A phenylalanine sits in a long loop of the target, the adhesin domain-containing protein from Enterococcus, with leucines and a methionine nearby in the same stretch. That loop, together with neighbouring loops and strands, forms the site for a 65-residue minibinder.

The target sequence, which may be one domain of the protein: MKKKLIILAAVLATGGFFGYTGFAGMKTENQIDLSWELDDTKIEKIALIGAEQSIDVTVLETGSEHTRVVLSGKVSEDNEAYLKNTVAKDDSLEITLAELNQFRLMTTANGKEQLKLTVELGKDASYEVLEVNSVVGDVQATIQGSFDGEYHLETNEQGEVKAVPETKKTSKDQVRIDTMGDITVEK

The starting binder: EKEGSPAYYRFRDKDGNIVAYLPVKLGDLSISDIIKLLKEAYSRTKDEDAKEQILEKIKELEALQ

Every structure here, and every call on whether binding rises, falls or holds, is computed rather than measured.

At the outset, the binder's second strand runs along the target loop, with V19, Y21 and P23 making backbone hydrogen bonds to target M106, R104 and N101. Binder A20 and A41 rest against the phenylalanine, F103. From the first strand, Y8, R10 and R12 reach target G50, V135 and E157.

The first step combines P6→V and L22→K in the binder. The predicted verdict is a large loss. P6, in a loop, lies against target I49, and L22, on the second strand, against Q102; with both replaced, no reliable complex emerges. Lost proline rigidity or the new charge could be responsible, but this step cannot separate them.

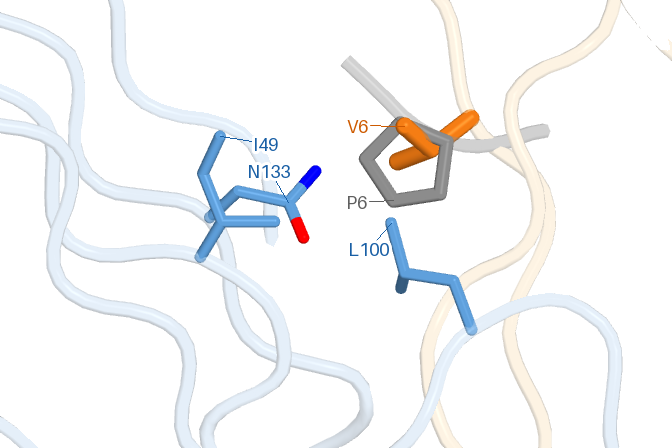
P6→V overlaid on the earlier pose, with the old side chain gray, the new one orange, and target I49, L100 and N133 blue. In every panel, a dashed line is a polar contact in that particular model; only those that persist from model to model count as bonds in the text.

With P23→N, predicted affinity is diminished relative to the current lead, still the starting design. Asparagine keeps both the packing against target L100 and the backbone hydrogen bond to N101, so the contacts do not explain the drop. Proline may help by holding this part of the strand in shape.

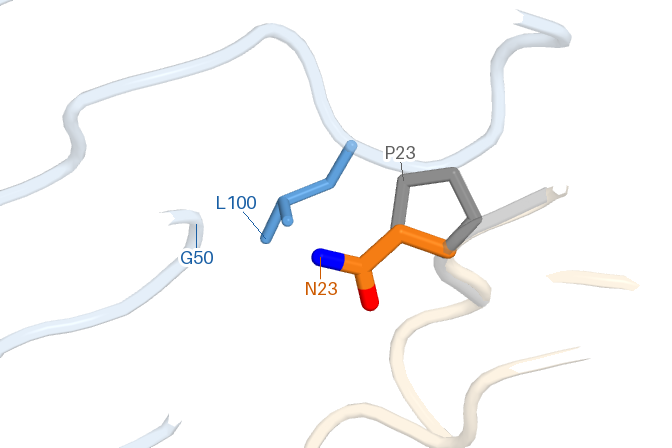
P23→N beside target G50 and L100, with the old binder laid onto the new pose.

Versus the current lead, the I18→V variant is predicted to be the stronger binder. Isoleucine in this binder loop touches target M106 and M180; valine keeps both and adds V136. One carbon smaller but still branched and hydrophobic, it may settle more easily among them. The mutation is carried forward.

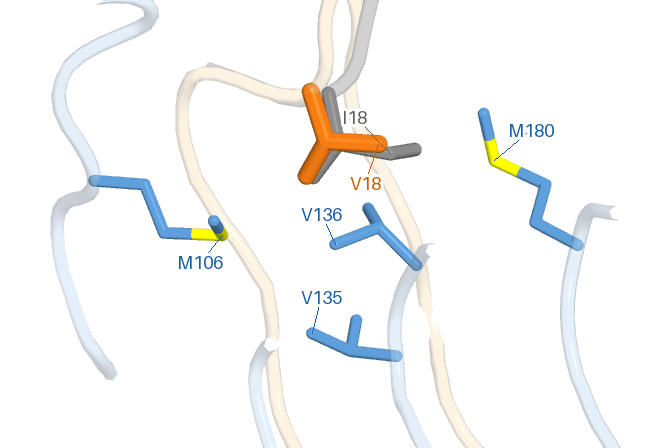
I18→V among target M106, V135, V136 and M180.

Judged against this new lead, the L29→H variant's modelled hold is far looser. The loop leucine rests on target N101, whereas the histidine variant cannot be placed with confidence. A polar, flat ring is presumably a poor substitute for aliphatic packing here.

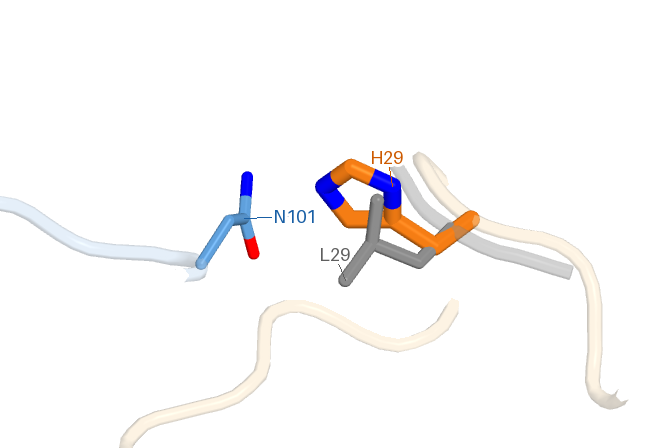
L29→H next to target N101, overlaid on the earlier pose.

The V18→M variant shows poorer predicted binding. Methionine retains target M106, V136 and M180 and even reaches V135, but binder Y8 loses its packing on S134. Touching more of the target is not necessarily fitting it better, and the long, flexible chain may crowd a space that suits valine.

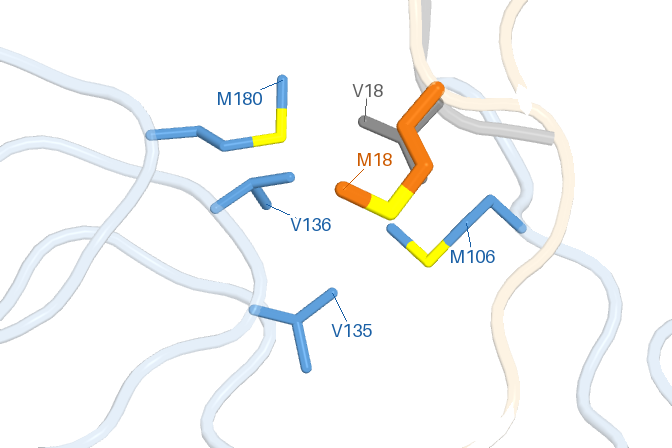
V18→M with target M106, V135, V136 and M180.

Next comes R10→V, and the computed verdict is a loss. In the current lead, this first-strand arginine hydrogen-bonds to the backbone of target S134 and V135 and lies against V135 and M180. Valine keeps only M180. The binder shifts, and although L22 gains target N101, Y8 loses its G50 hydrogen bond and S134 packing, and R12 its salt bridge to E157. The arginine seems to position its neighbours too.

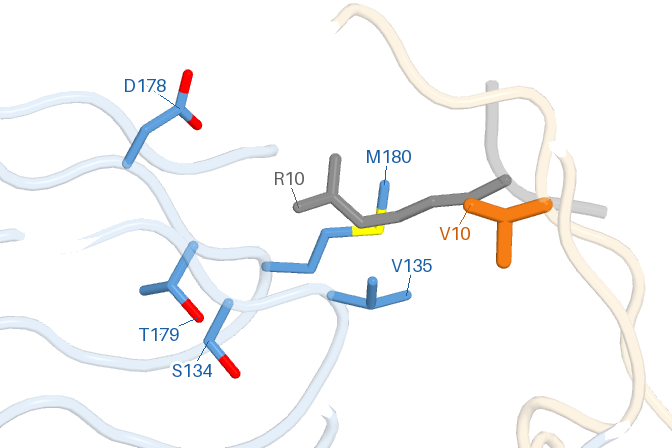
R10→V facing target S134, V135 and M180.

For G16→F with V18→Y, expected affinity falls far below the current lead's. Binder G16 only grazes target M180, while V18 nestles against M106, V136 and M180. With two aromatic rings in this loop, no dependable binding mode appears. Crowding at position 18 would fit the earlier steps, but losing the glycine could also distort the loop.

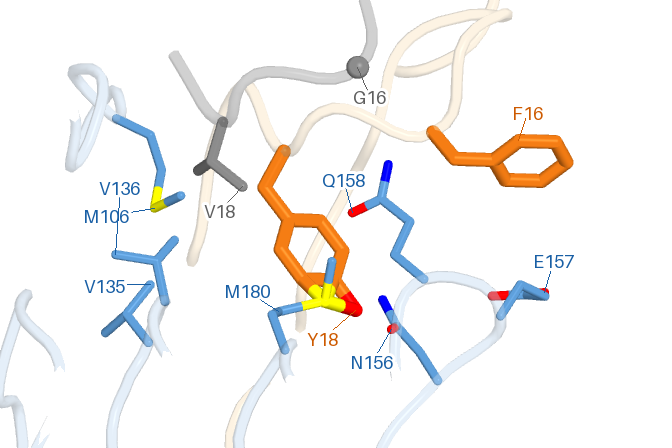
G16→F and V18→Y near target M106, V136, E157 and M180.

Versus the current lead, the N17→D variant is predicted to bind about equally well. Neither side chain makes a lasting target contact from this loop position, which may be why the added charge matters little. The lead keeps N17.

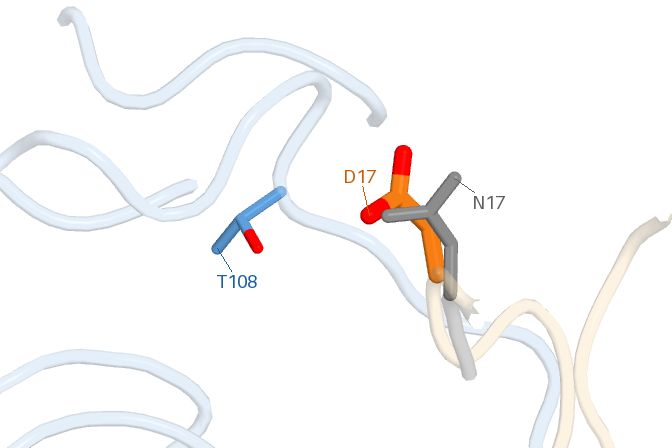
N17→D with target T108.

The L22→N variant's computed grip is much looser than the current lead's. Leucine leans on target Q102, and with asparagine there is no trustworthy pose to inspect. A polar replacement here is thus damaging by itself, suggesting that hydrophobic bulk matters and that L22→K may have contributed in the first step.

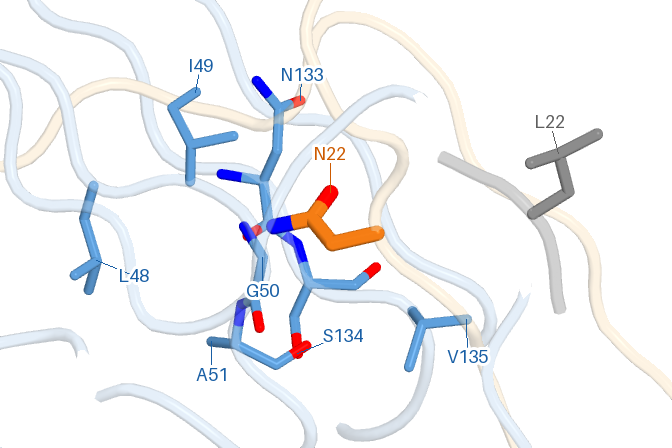
L22→N overlaid on the earlier pose, with target I49, G50, N133 and V135 among the residues drawn.

The R10→A variant shows far poorer modelled binding. Alanine cannot supply arginine's hydrogen bonds to target S134 and V135, and the binder finds no convincing placement. It fares worse than valine did, perhaps because it also offers less surface to M180.

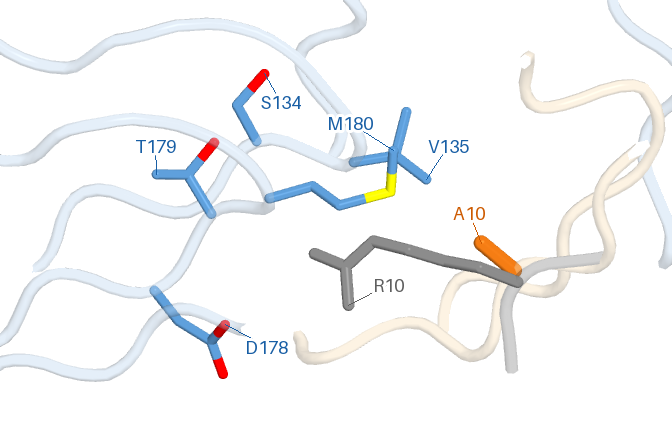
R10→A overlaid on the earlier pose beside target S134, V135 and M180.

For V18→K, the predicted verdict is a heavy loss. Valine's partners, target M106, V136 and M180, are all nonpolar, and the lysine variant yields no reliable complex. I read this as the cost of putting a long, charged side chain on a compact hydrophobic patch.

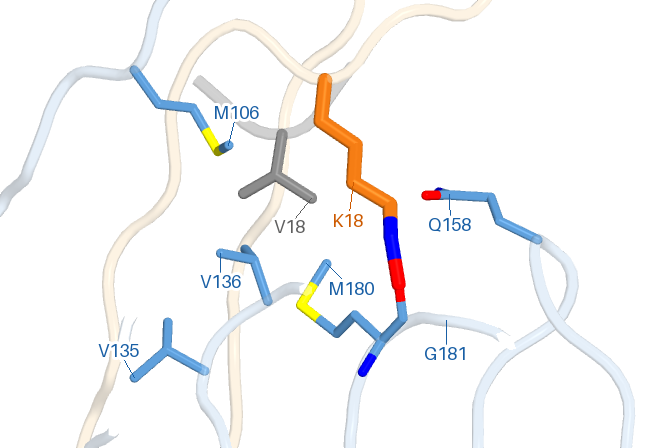
V18→K amid target M106, V136, Q158 and M180.

With S5→R and R10→V together, computed affinity is sharply diminished against the current lead. Binder loop position 5 trades a hydrogen bond to target E131 for a salt bridge to D178, and V10 again keeps only M180. As the binder moves, P6 leaves target I49, and Y8 gives up G50 and S134 for M180. Since R10→V alone costs less, S5→R probably adds harm in this pairing despite its salt bridge.

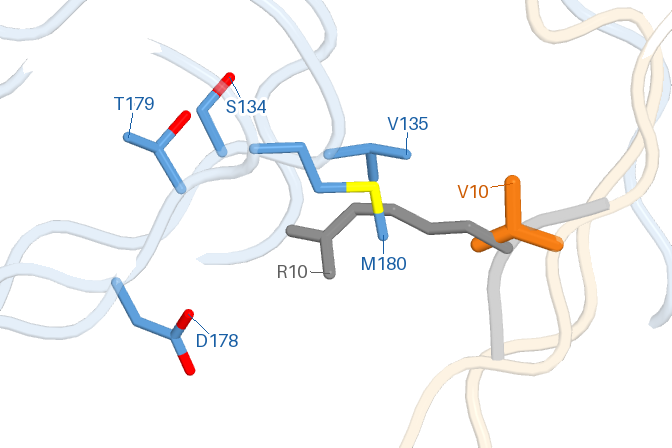
R10→V with target S134, V135, D178 and M180.

Compared with the current lead, V19→F is expected to give the weaker binder. The strand's backbone hydrogen bond to target M106 survives, but the pose changes: binder F11, Y21 and L22 pick up target F103, A98 and N101 respectively, while R44 loses F103. The larger ring may disturb how the strand seats, though the contacts give no clear cause.

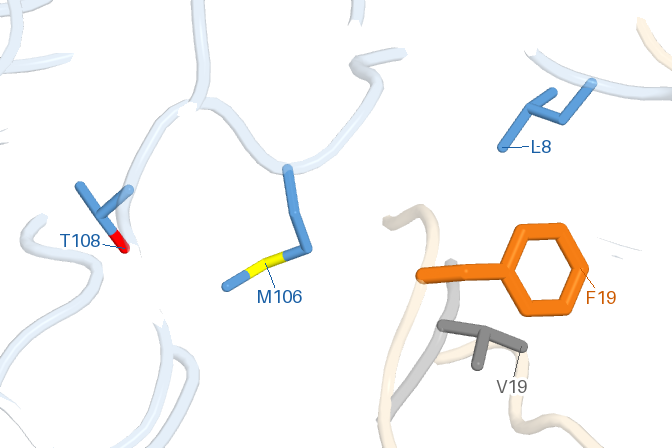
V19→F near target L8, M106 and T108.

Judged against the current lead, the A20→D variant's predicted hold is much weaker. The alanine methyl on the second strand meets target F103, and with aspartate no credible pose is found. A larger, charged group pressed against an aromatic ring would probably be both cramped and poorly solvated.

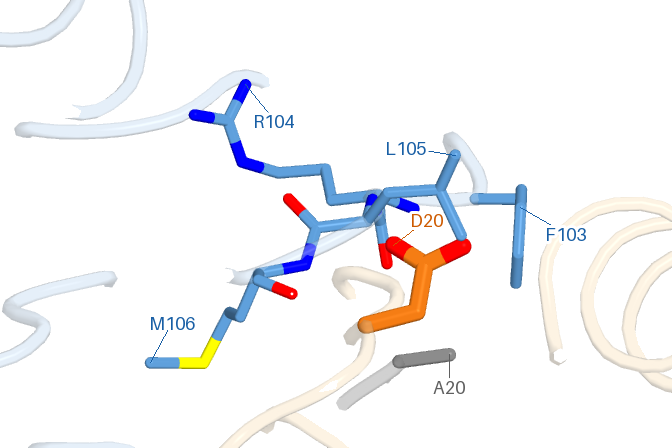
A20→D overlaid on the earlier pose alongside target F103, R104, L105 and M106.

The variant with G4→S and L37→Q shows better predicted binding. Loop residue G4 only brushes target E131, whereas serine hydrogen-bonds to K45. On the helix, L37 scarcely reaches target N101 and F103, whereas glutamine lies against Q102 and hydrogen-bonds to the F103 backbone. Binder D28 also gains packing on N101. Each mutation replaces a marginal contact with a polar bond, so neither can take sole credit. Both join the lead.

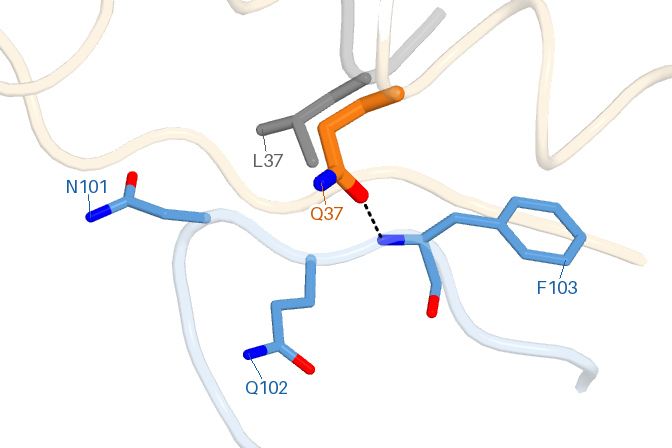
L37→Q beside target N101, Q102 and F103.

On K2→S, the computed verdict is neutral. Neither lysine nor serine engages the target steadily from this terminal loop in the comparison, consistent with so little change. The lead keeps K2.

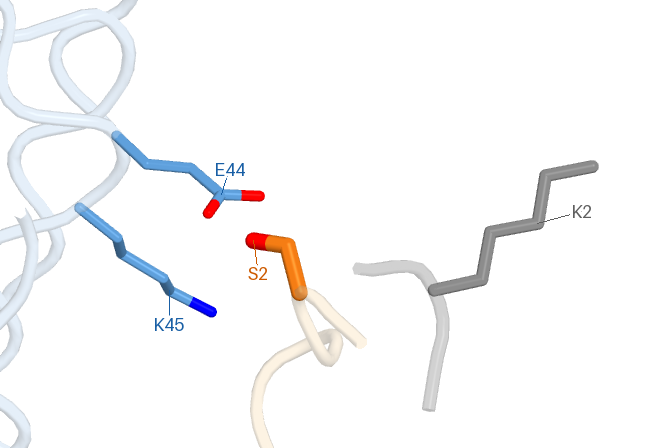
K2→S with target E44 and K45, the old binder laid onto the new pose.

With A20→G, predicted affinity improves over the current lead. Alanine's packing on target F103 gives way to glancing contacts along F103 to M106. Meanwhile binder F11 comes against F103, and R44 hydrogen-bonds to its backbone. Removing the methyl seems to let these neighbours close in, which also fits the poor showing of aspartate. The mutation is kept.

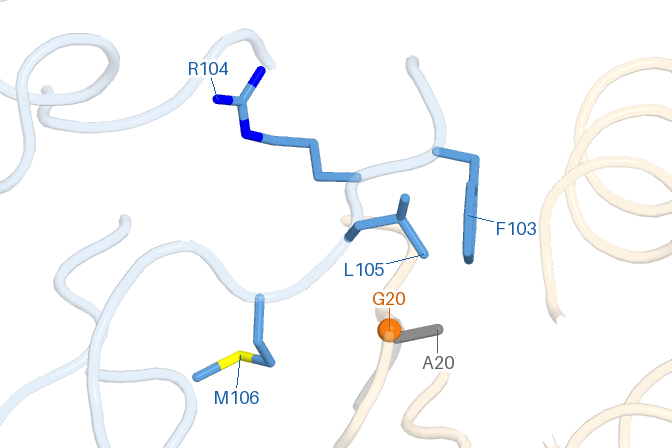
A20→G alongside target F103, R104, L105 and M106.

The best design overall carries G4→S, I18→V, A20→G and L37→Q, and is predicted to bind far better than the start, with a confidently modelled interface.

Its sequence: EKESSPAYYRFRDKDGNVVGYLPVKLGDLSISDIIKQLKEAYSRTKDEDAKEQILEKIKELEALQ

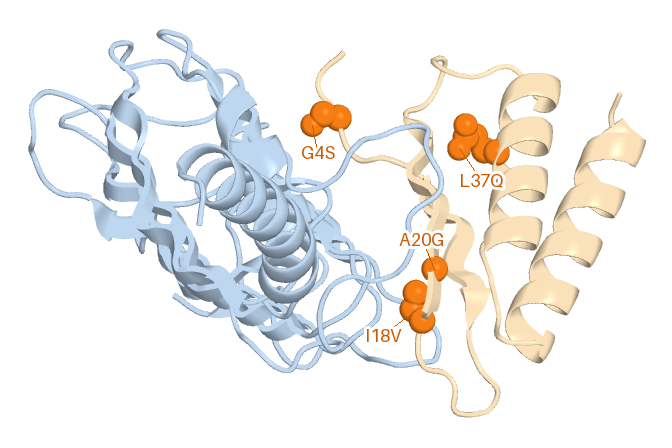
The whole final complex, with the target pale blue, the binder pale orange, and side chains that differ from the start as orange spheres.

The predictions favor a binder whose second strand pairs with the backbone of target N101, R104 and M106, with Y21 also hydrogen-bonding to target E52. Along that strand they prefer valine at 19, leucine at 22, proline at 23, and glycine at 20, which apparently leaves room for binder F11, Q37, A41 and R44 to gather around target F103. Leucine at 29 suits target N101, and a compact valine at 18 suits the patch of M106, V136 and M180. On the first strand, they favor arginine at 10 to reach the target backbone at V135, flanked by Y8 and by R12 with its salt bridge to E157. Serine at 4 and glutamine at 37 are favored as a pair.

They disfavor charge or extra bulk at binder positions 18 and 20, phenylalanine at 19, polar replacements at 22, 23 and 29, and a short side chain at 10.